# Side-chain swaps in an antibody Fv against a YHS domain-containing protein

Target, a YHS domain-containing protein from Alphaproteobacteria: MLNLALVFAVLSGVAMAGDQYVDREGRPVGGYDVVSYHTEEMPLEGLDSITAEYNGATWYFATEANRDLFVASPDVYAPAYDGHCAYALAHDRKVRTDPLAYQVVDGVLYMNFSANIQRSWEEDIPGYTERSEAHWPDHEPEPAARPSRWF

Starting Fv, numbered sequentially along each chain: VH: QVQLVQSGAEVKKPGASVKVSCKASGYKIEVWAINWMRQAPGQGLEWMGWIDQFADSITYADKFQGRVTFTLDTSISTAYMELSRLRSDDTAVYYCARPPLESPESEGTFDIWGQGTLVTVSS VL: DVVMTQSPLSLPVTLGQPASISCRSSQSLVDSDGITFLHWYLQKPGQSPQLLIYLVSNRASGVPDRFSGSGSGTDFTLKISRVEAEDVGVYYCMQSMEVPFTFGQGTKLEIK

Structure prediction before any mutation:
């Protein structure tokens, strides 16, 4: 016998799958250690054994120290725009990202769709950031982007 | 506000080429895929492919591979479809279209269409 | 290529009466995430196609609620609860599960 609470919980669970961008394996930032984006020249792969829950997703870390840093201050390390493409948001679009197309600017991790898009974004980071900030409130409540099967 | 406006009708002979333009207004053409469809007189719709500069992706339906080329000129916000070695059965209305802005789950749908360009191929 | 088959191909309807259009695909249109990539378009006489229904059952912006879509897997239905004069045209189902994207043959709706 299904009651309203059970039906509501199932519907809420489906709706919540949309906030944080995750890849096809359900991993934010491609399964890289999100703290390591801020501390290393290249992000480090996360381990299945070192995880934390945040923003409706499981995050993976290379070290327990990094996991503990993230848990203490997730807002500091998490990517802007729930891990969506900064360049695309400047153009009013919520789009998936490549975990290796990124830059940390003034302590904020920005991610982009591809190396080519990253180069376009780098031509005017302040201008694109102003525009992406203006568009983000309209896109934030929408479900997370899915990878296009075609681009 | 968002519009796609296509070039005018053309009459071509078999063996020639045609280049149809599709000018976008109200958005940045380089951020959204442009899809091309055609419709022979009295017939249904046929998808020809897409160009998406954002995703660095161009795809042609196999039927048109080798005869069709999609390009963009972002400086004038215009997409082009060129079809070569025309035959009489290429007579059709050609449409450009783009997907809706607001839903990531609307992939492969088109809510903004150009008005169509009639290309007539006759000997 | 995914073959999309519509029935009927010609649909004369009395104003105010319901209409129903069937579409079948030669293979499943469901992806690994459970999303079904089946859409409906209306082409009114002399016009470009317009999106009516996307992802089986979602009405596009501005589409009246007398239009509804349903179905699963390979079998889909578009329903119009009460046909109005403005509904005249050719209805196409379309799949975007696989490239090339393919359309049904079209169903011409006419007022009798």

Every structure and effect on binding came from a model that predicts and scores interfaces, not from measurement.

## Light phenylalanine 101 to leucine

Swapping light phenylalanine 101 to leucine in CDR-L3 gave a mutant inferior to the start by the score. The ring had rested against target Trp150, whereas leucine could not be placed reliably. A smaller, branched side chain probably covered the flat indole less well.

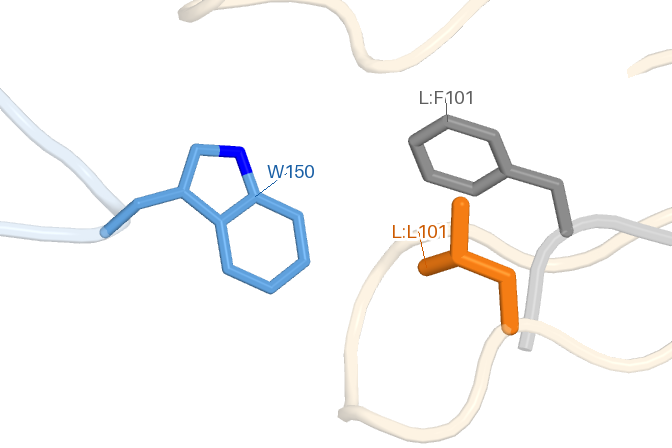
Light phenylalanine 101 (gray) to leucine (orange), with target Trp150 (blue). Dashes in these pictures mark polar contacts in a single prediction; the discussion ignores those that don't recur across predictions.

## Heavy phenylalanine 54 to leucine

Heavy phenylalanine 54 to leucine, in CDR-H2, scored as inferior to the start. Phenylalanine had nestled among target Tyr87, Ala88, Val95, Phe113 and Ile117. Leucine kept Tyr87 and Ala88 and reached target Arg93, but lost the rest. Heavy Asp52 gained a salt bridge to that arginine and heavy Asp56 met target Asn116, apparently too little to repay the lost hydrophobic packing.

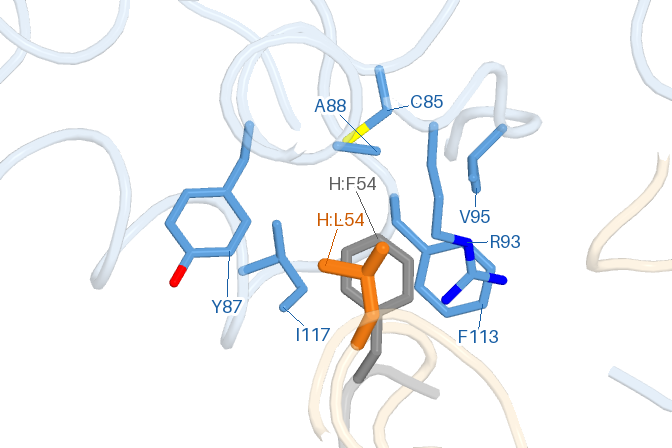
Heavy phenylalanine 54 to leucine, with target Tyr87, Ala88, Arg93, Val95, Phe113 and Ile117.

## Heavy glutamate 105 to arginine

The CDR-H3 swap of heavy glutamate 105 to arginine was inferior to the start by the score. Glutamate had lain against target Arg146, and the arginine's position was uncertain. The contacts did not establish a cause.

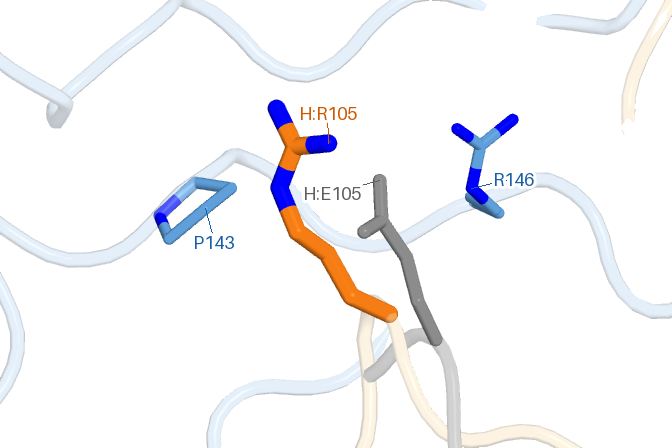
Heavy glutamate 105 to arginine, with target Pro143 and Arg146.

## Light phenylalanine 101 to isoleucine

By the score, light phenylalanine 101 to isoleucine was far inferior to the start. Packing on target Trp150 gave way to an unsettled placement. Since leucine had also fallen short, hydrophobicity without a ring seemed insufficient here.

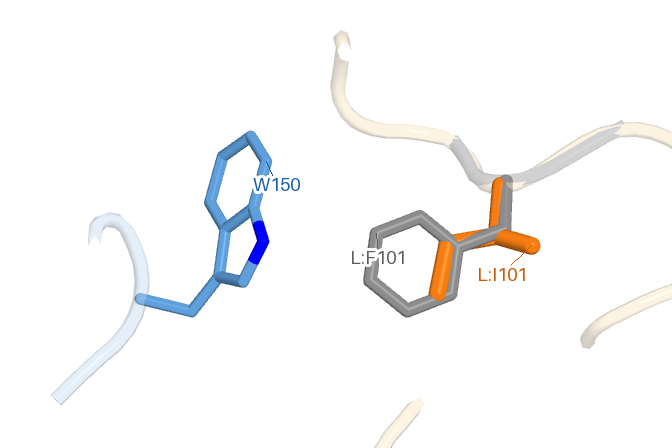
Light phenylalanine 101 to isoleucine, laid onto the earlier pose beside target Trp150.

## Heavy serine 57 to threonine, light valine 99 to isoleucine

Heavy serine 57 to threonine (CDR-H2) with light valine 99 to isoleucine (CDR-L3) scored about level with the start, and neither was kept. Threonine packed against target Phe151, which serine had only grazed, while isoleucine retained valine's contact with target Trp150. Heavy Glu105 lost its contact with target Arg146, so small gains and losses may have cancelled.

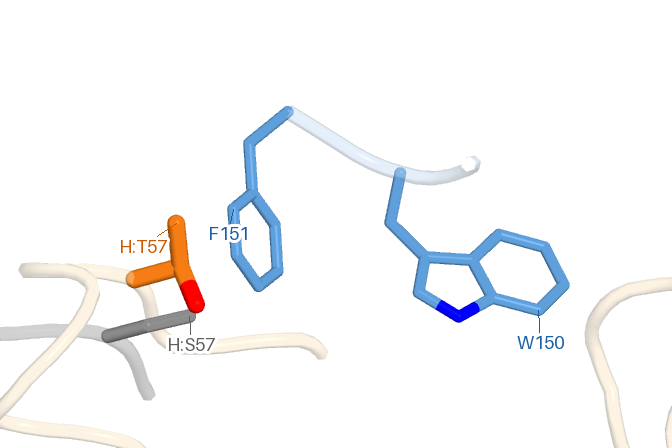
Heavy serine 57 to threonine, with target Trp150 and Phe151.

## Light serine 96 to aspartate

Changing light serine 96 to aspartate in CDR-L3 produced a score inferior to the start's. Serine had shared a backbone hydrogen bond with target Arg149, and aspartate found no dependable position. A negative charge near arginine was evidently not enough, perhaps because the site had little room.

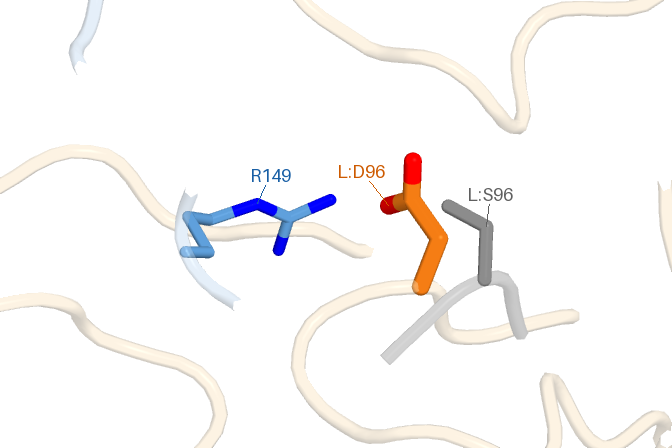
Light serine 96 to aspartate, with target Arg149.

## Heavy tryptophan 50 to leucine, light serine 96 to tyrosine

A mutant combining heavy tryptophan 50 to leucine (CDR-H2) and light serine 96 to tyrosine was inferior to the start by the score. The tryptophan had leaned on target Trp150 and the serine had bonded to target Arg149, but neither replacement was placed with confidence. Lost aromatic surface or added bulk could each have been responsible.

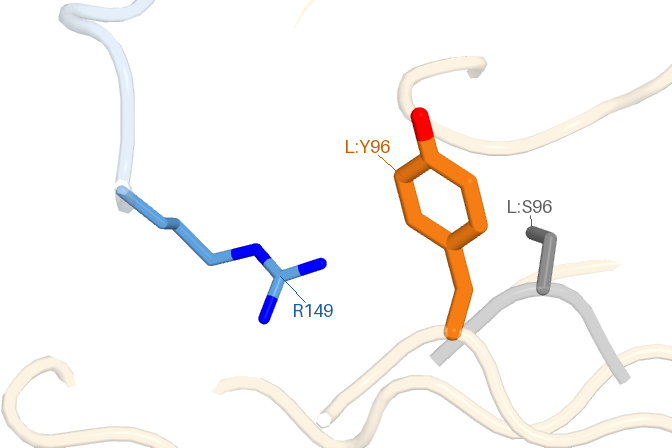
Light serine 96 to tyrosine, with target Arg149.

## Heavy valine 31 to methionine

Heavy valine 31 to methionine, in CDR-H1, was superior by the score and became the best design so far. Like valine, methionine touched target His91 and Arg93 and made a backbone hydrogen bond to the latter. Heavy Phe54 lost contact with target Tyr87. The contacts did not explain the gain, though a longer, flexible side chain may have fitted more closely.

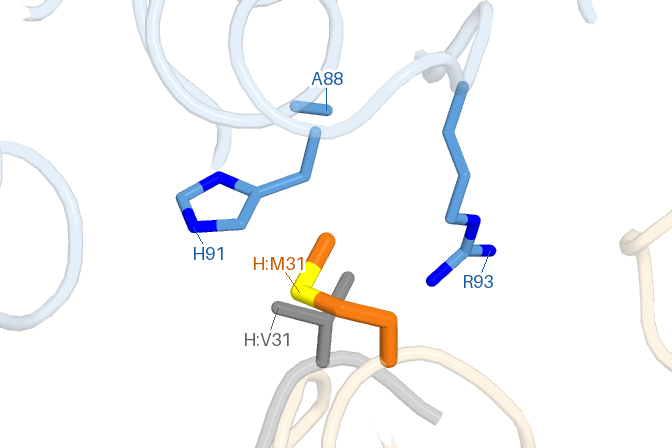
Heavy valine 31 to methionine, with target Ala88, His91 and Arg93.

## Heavy phenylalanine 54 to leucine, alongside heavy Met31

Repeated on the new background, heavy phenylalanine 54 to leucine scored as far inferior to the best design so far. The ring had covered target Ala88, Val95, Phe113 and Ile117, and this time leucine had no reliable placement. It again seemed too small for the patch.

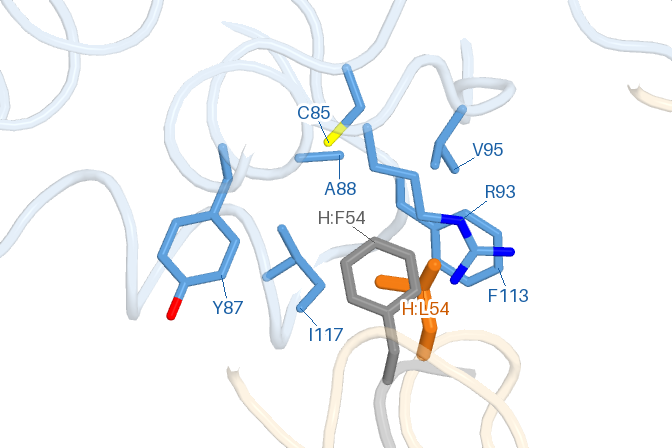
Heavy phenylalanine 54 to leucine, with target Ala88, Val95, Phe113 and Ile117.

## Heavy phenylalanine 54 to tyrosine

Heavy phenylalanine 54 to tyrosine was far inferior by the score to the best design so far. Tyrosine could not be confidently seated on the patch phenylalanine had occupied. It added only a hydroxyl, suggesting that these nonpolar surroundings offered that group no room or no hydrogen-bond partner.

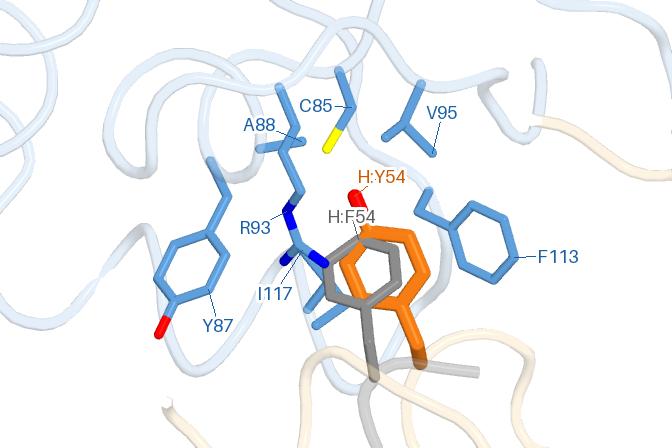
Heavy phenylalanine 54 to tyrosine, with target Ala88, Val95, Phe113 and Ile117.

## Heavy methionine 31 to aspartate, heavy proline 104 to tryptophan

Together, heavy methionine 31 to aspartate and heavy proline 104 to tryptophan gave a score far inferior to that of the best design so far. Methionine had engaged target His91 and Arg93, while proline had only brushed that arginine. Both new positions were uncertain. Burying a charge or reshaping CDR-H3 might have done the damage.

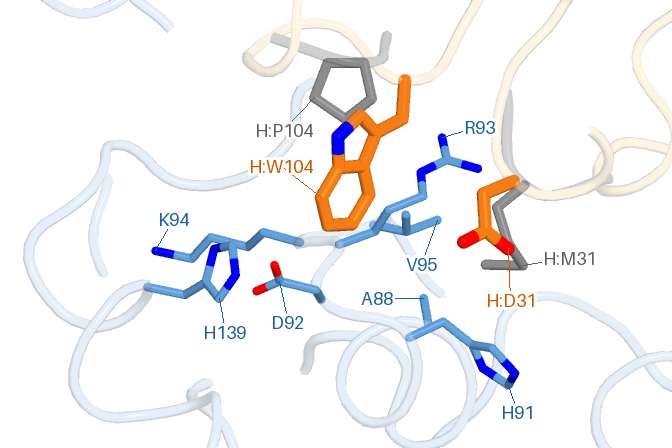
Heavy methionine 31 to aspartate and proline 104 to tryptophan, laid onto the earlier pose near target His91, Asp92 and Arg93.

## Heavy tryptophan 32 to histidine, heavy serine 103 to tryptophan

The score rated heavy tryptophan 32 to histidine (CDR-H1) plus heavy serine 103 to tryptophan (CDR-H3) far inferior to the best design so far. Heavy Trp32 had pressed against target Arg93, the serine had lacked a steady partner, and neither newcomer settled clearly. A smaller ring against the arginine or a crowded loop may have mattered.

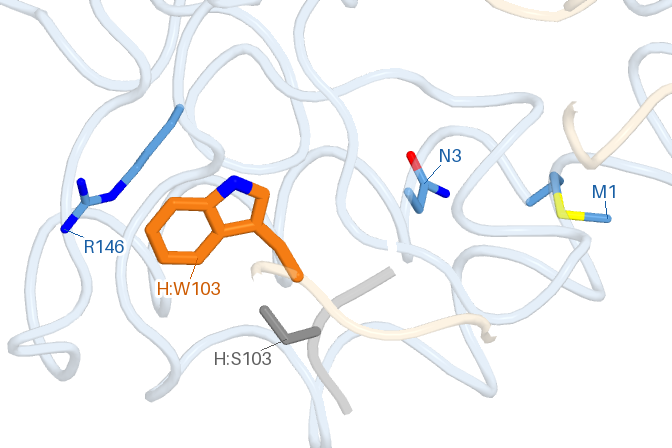
Heavy serine 103 to tryptophan, with target Met1, Asn3 and Arg146.

## Heavy lysine 28 to tyrosine, heavy phenylalanine 54 to isoleucine

With heavy lysine 28 to tyrosine (CDR-H1) and heavy phenylalanine 54 to isoleucine, the mutant scored as far inferior to the best design so far. Lysine had touched target His91, near the like charge of target Arg131, and phenylalanine had filled the hydrophobic patch. Neither replacement was reliably located. Earlier mutants made the missing phenylalanine the likelier cause, though the swaps were not separated.

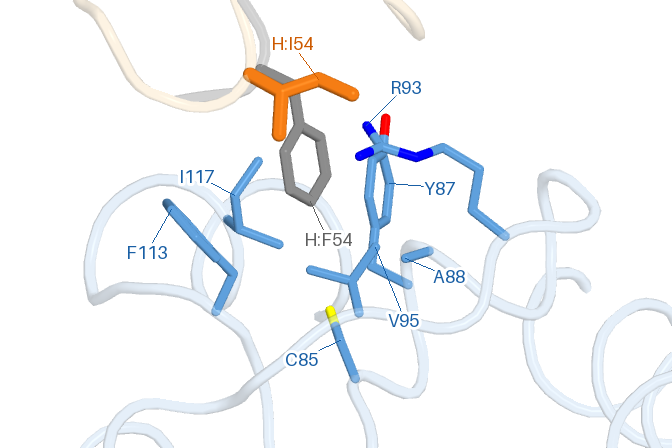
Heavy phenylalanine 54 to isoleucine, laid onto the earlier pose among target Ala88, Val95, Phe113 and Ile117.

## Heavy glutamate 102 to arginine, heavy glutamate 105 to arginine

Heavy glutamate 102 to arginine with heavy glutamate 105 to arginine, both in CDR-H3, was superior by the score to the best design so far, and both were kept. Where glutamate had made no lasting contact, heavy Arg102 formed a salt bridge with target Asp92 and touched target His139. Heavy Arg105 stayed against target Arg146, added target Pro143 and hydrogen-bonded to the backbone of target Ala144. Light Asp33 also gained a salt bridge to target Arg24.

Arginine's reach and charge plausibly suited the acidic side chain and backbone oxygen. Yet heavy Arg105 alone had been inferior on the starting design, and heavy Arg102 was never tried alone, so the credit belonged to the pair.

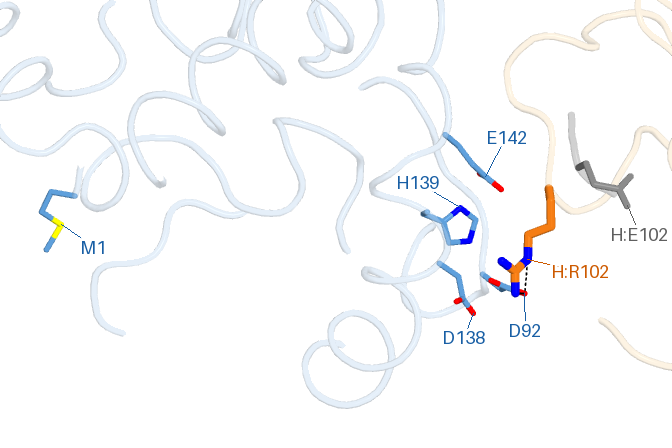
Heavy glutamate 102 to arginine, with target Asp92, Asp138, His139 and Glu142.

## The resulting design

The best design overall carried heavy Met31, Arg102 and Arg105. It was far superior to the start by the score, with moderate confidence in its predicted interface.

Final Fv: VH: QVQLVQSGAEVKKPGASVKVSCKASGYKIEMWAINWMRQAPGQGLEWMGWIDQFADSITYADKFQGRVTFTLDTSISTAYMELSRLRSDDTAVYYCARPPLRSPRSEGTFDIWGQGTLVTVSS VL: DVVMTQSPLSLPVTLGQPASISCRSSQSLVDSDGITFLHWYLQKPGQSPQLLIYLVSNRASGVPDRFSGSGSGTDFTLKISRVEAEDVGVYYCMQSMEVPFTFGQGTKLEIK

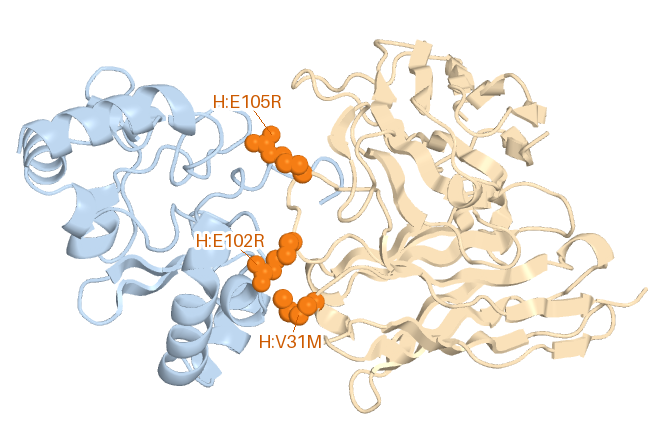
The final complex, with the target pale blue, the binder pale orange and the changed side chains as orange spheres.

## What the predictions favored

The predictions favored phenylalanine at heavy 54, against target Ala88, Val95, Phe113 and Ile117, and at light 101, which joined heavy Trp50 around target Trp150. Methionine was preferred to valine at heavy 31, beside target His91, and paired arginines at heavy 102 and 105 reached target Asp92 and the Ala144 backbone. The best design also retained heavy Trp32 on target Arg93, small light Ser96 by target Arg149, and acidic heavy Glu107, light Asp31 and light Asp33 around target Arg146.

The swaps to avoid, by these predictions, were aliphatic replacements for either phenylalanine, tyrosine at heavy 54, aspartate at light 96, and arginine at heavy 105 on its own.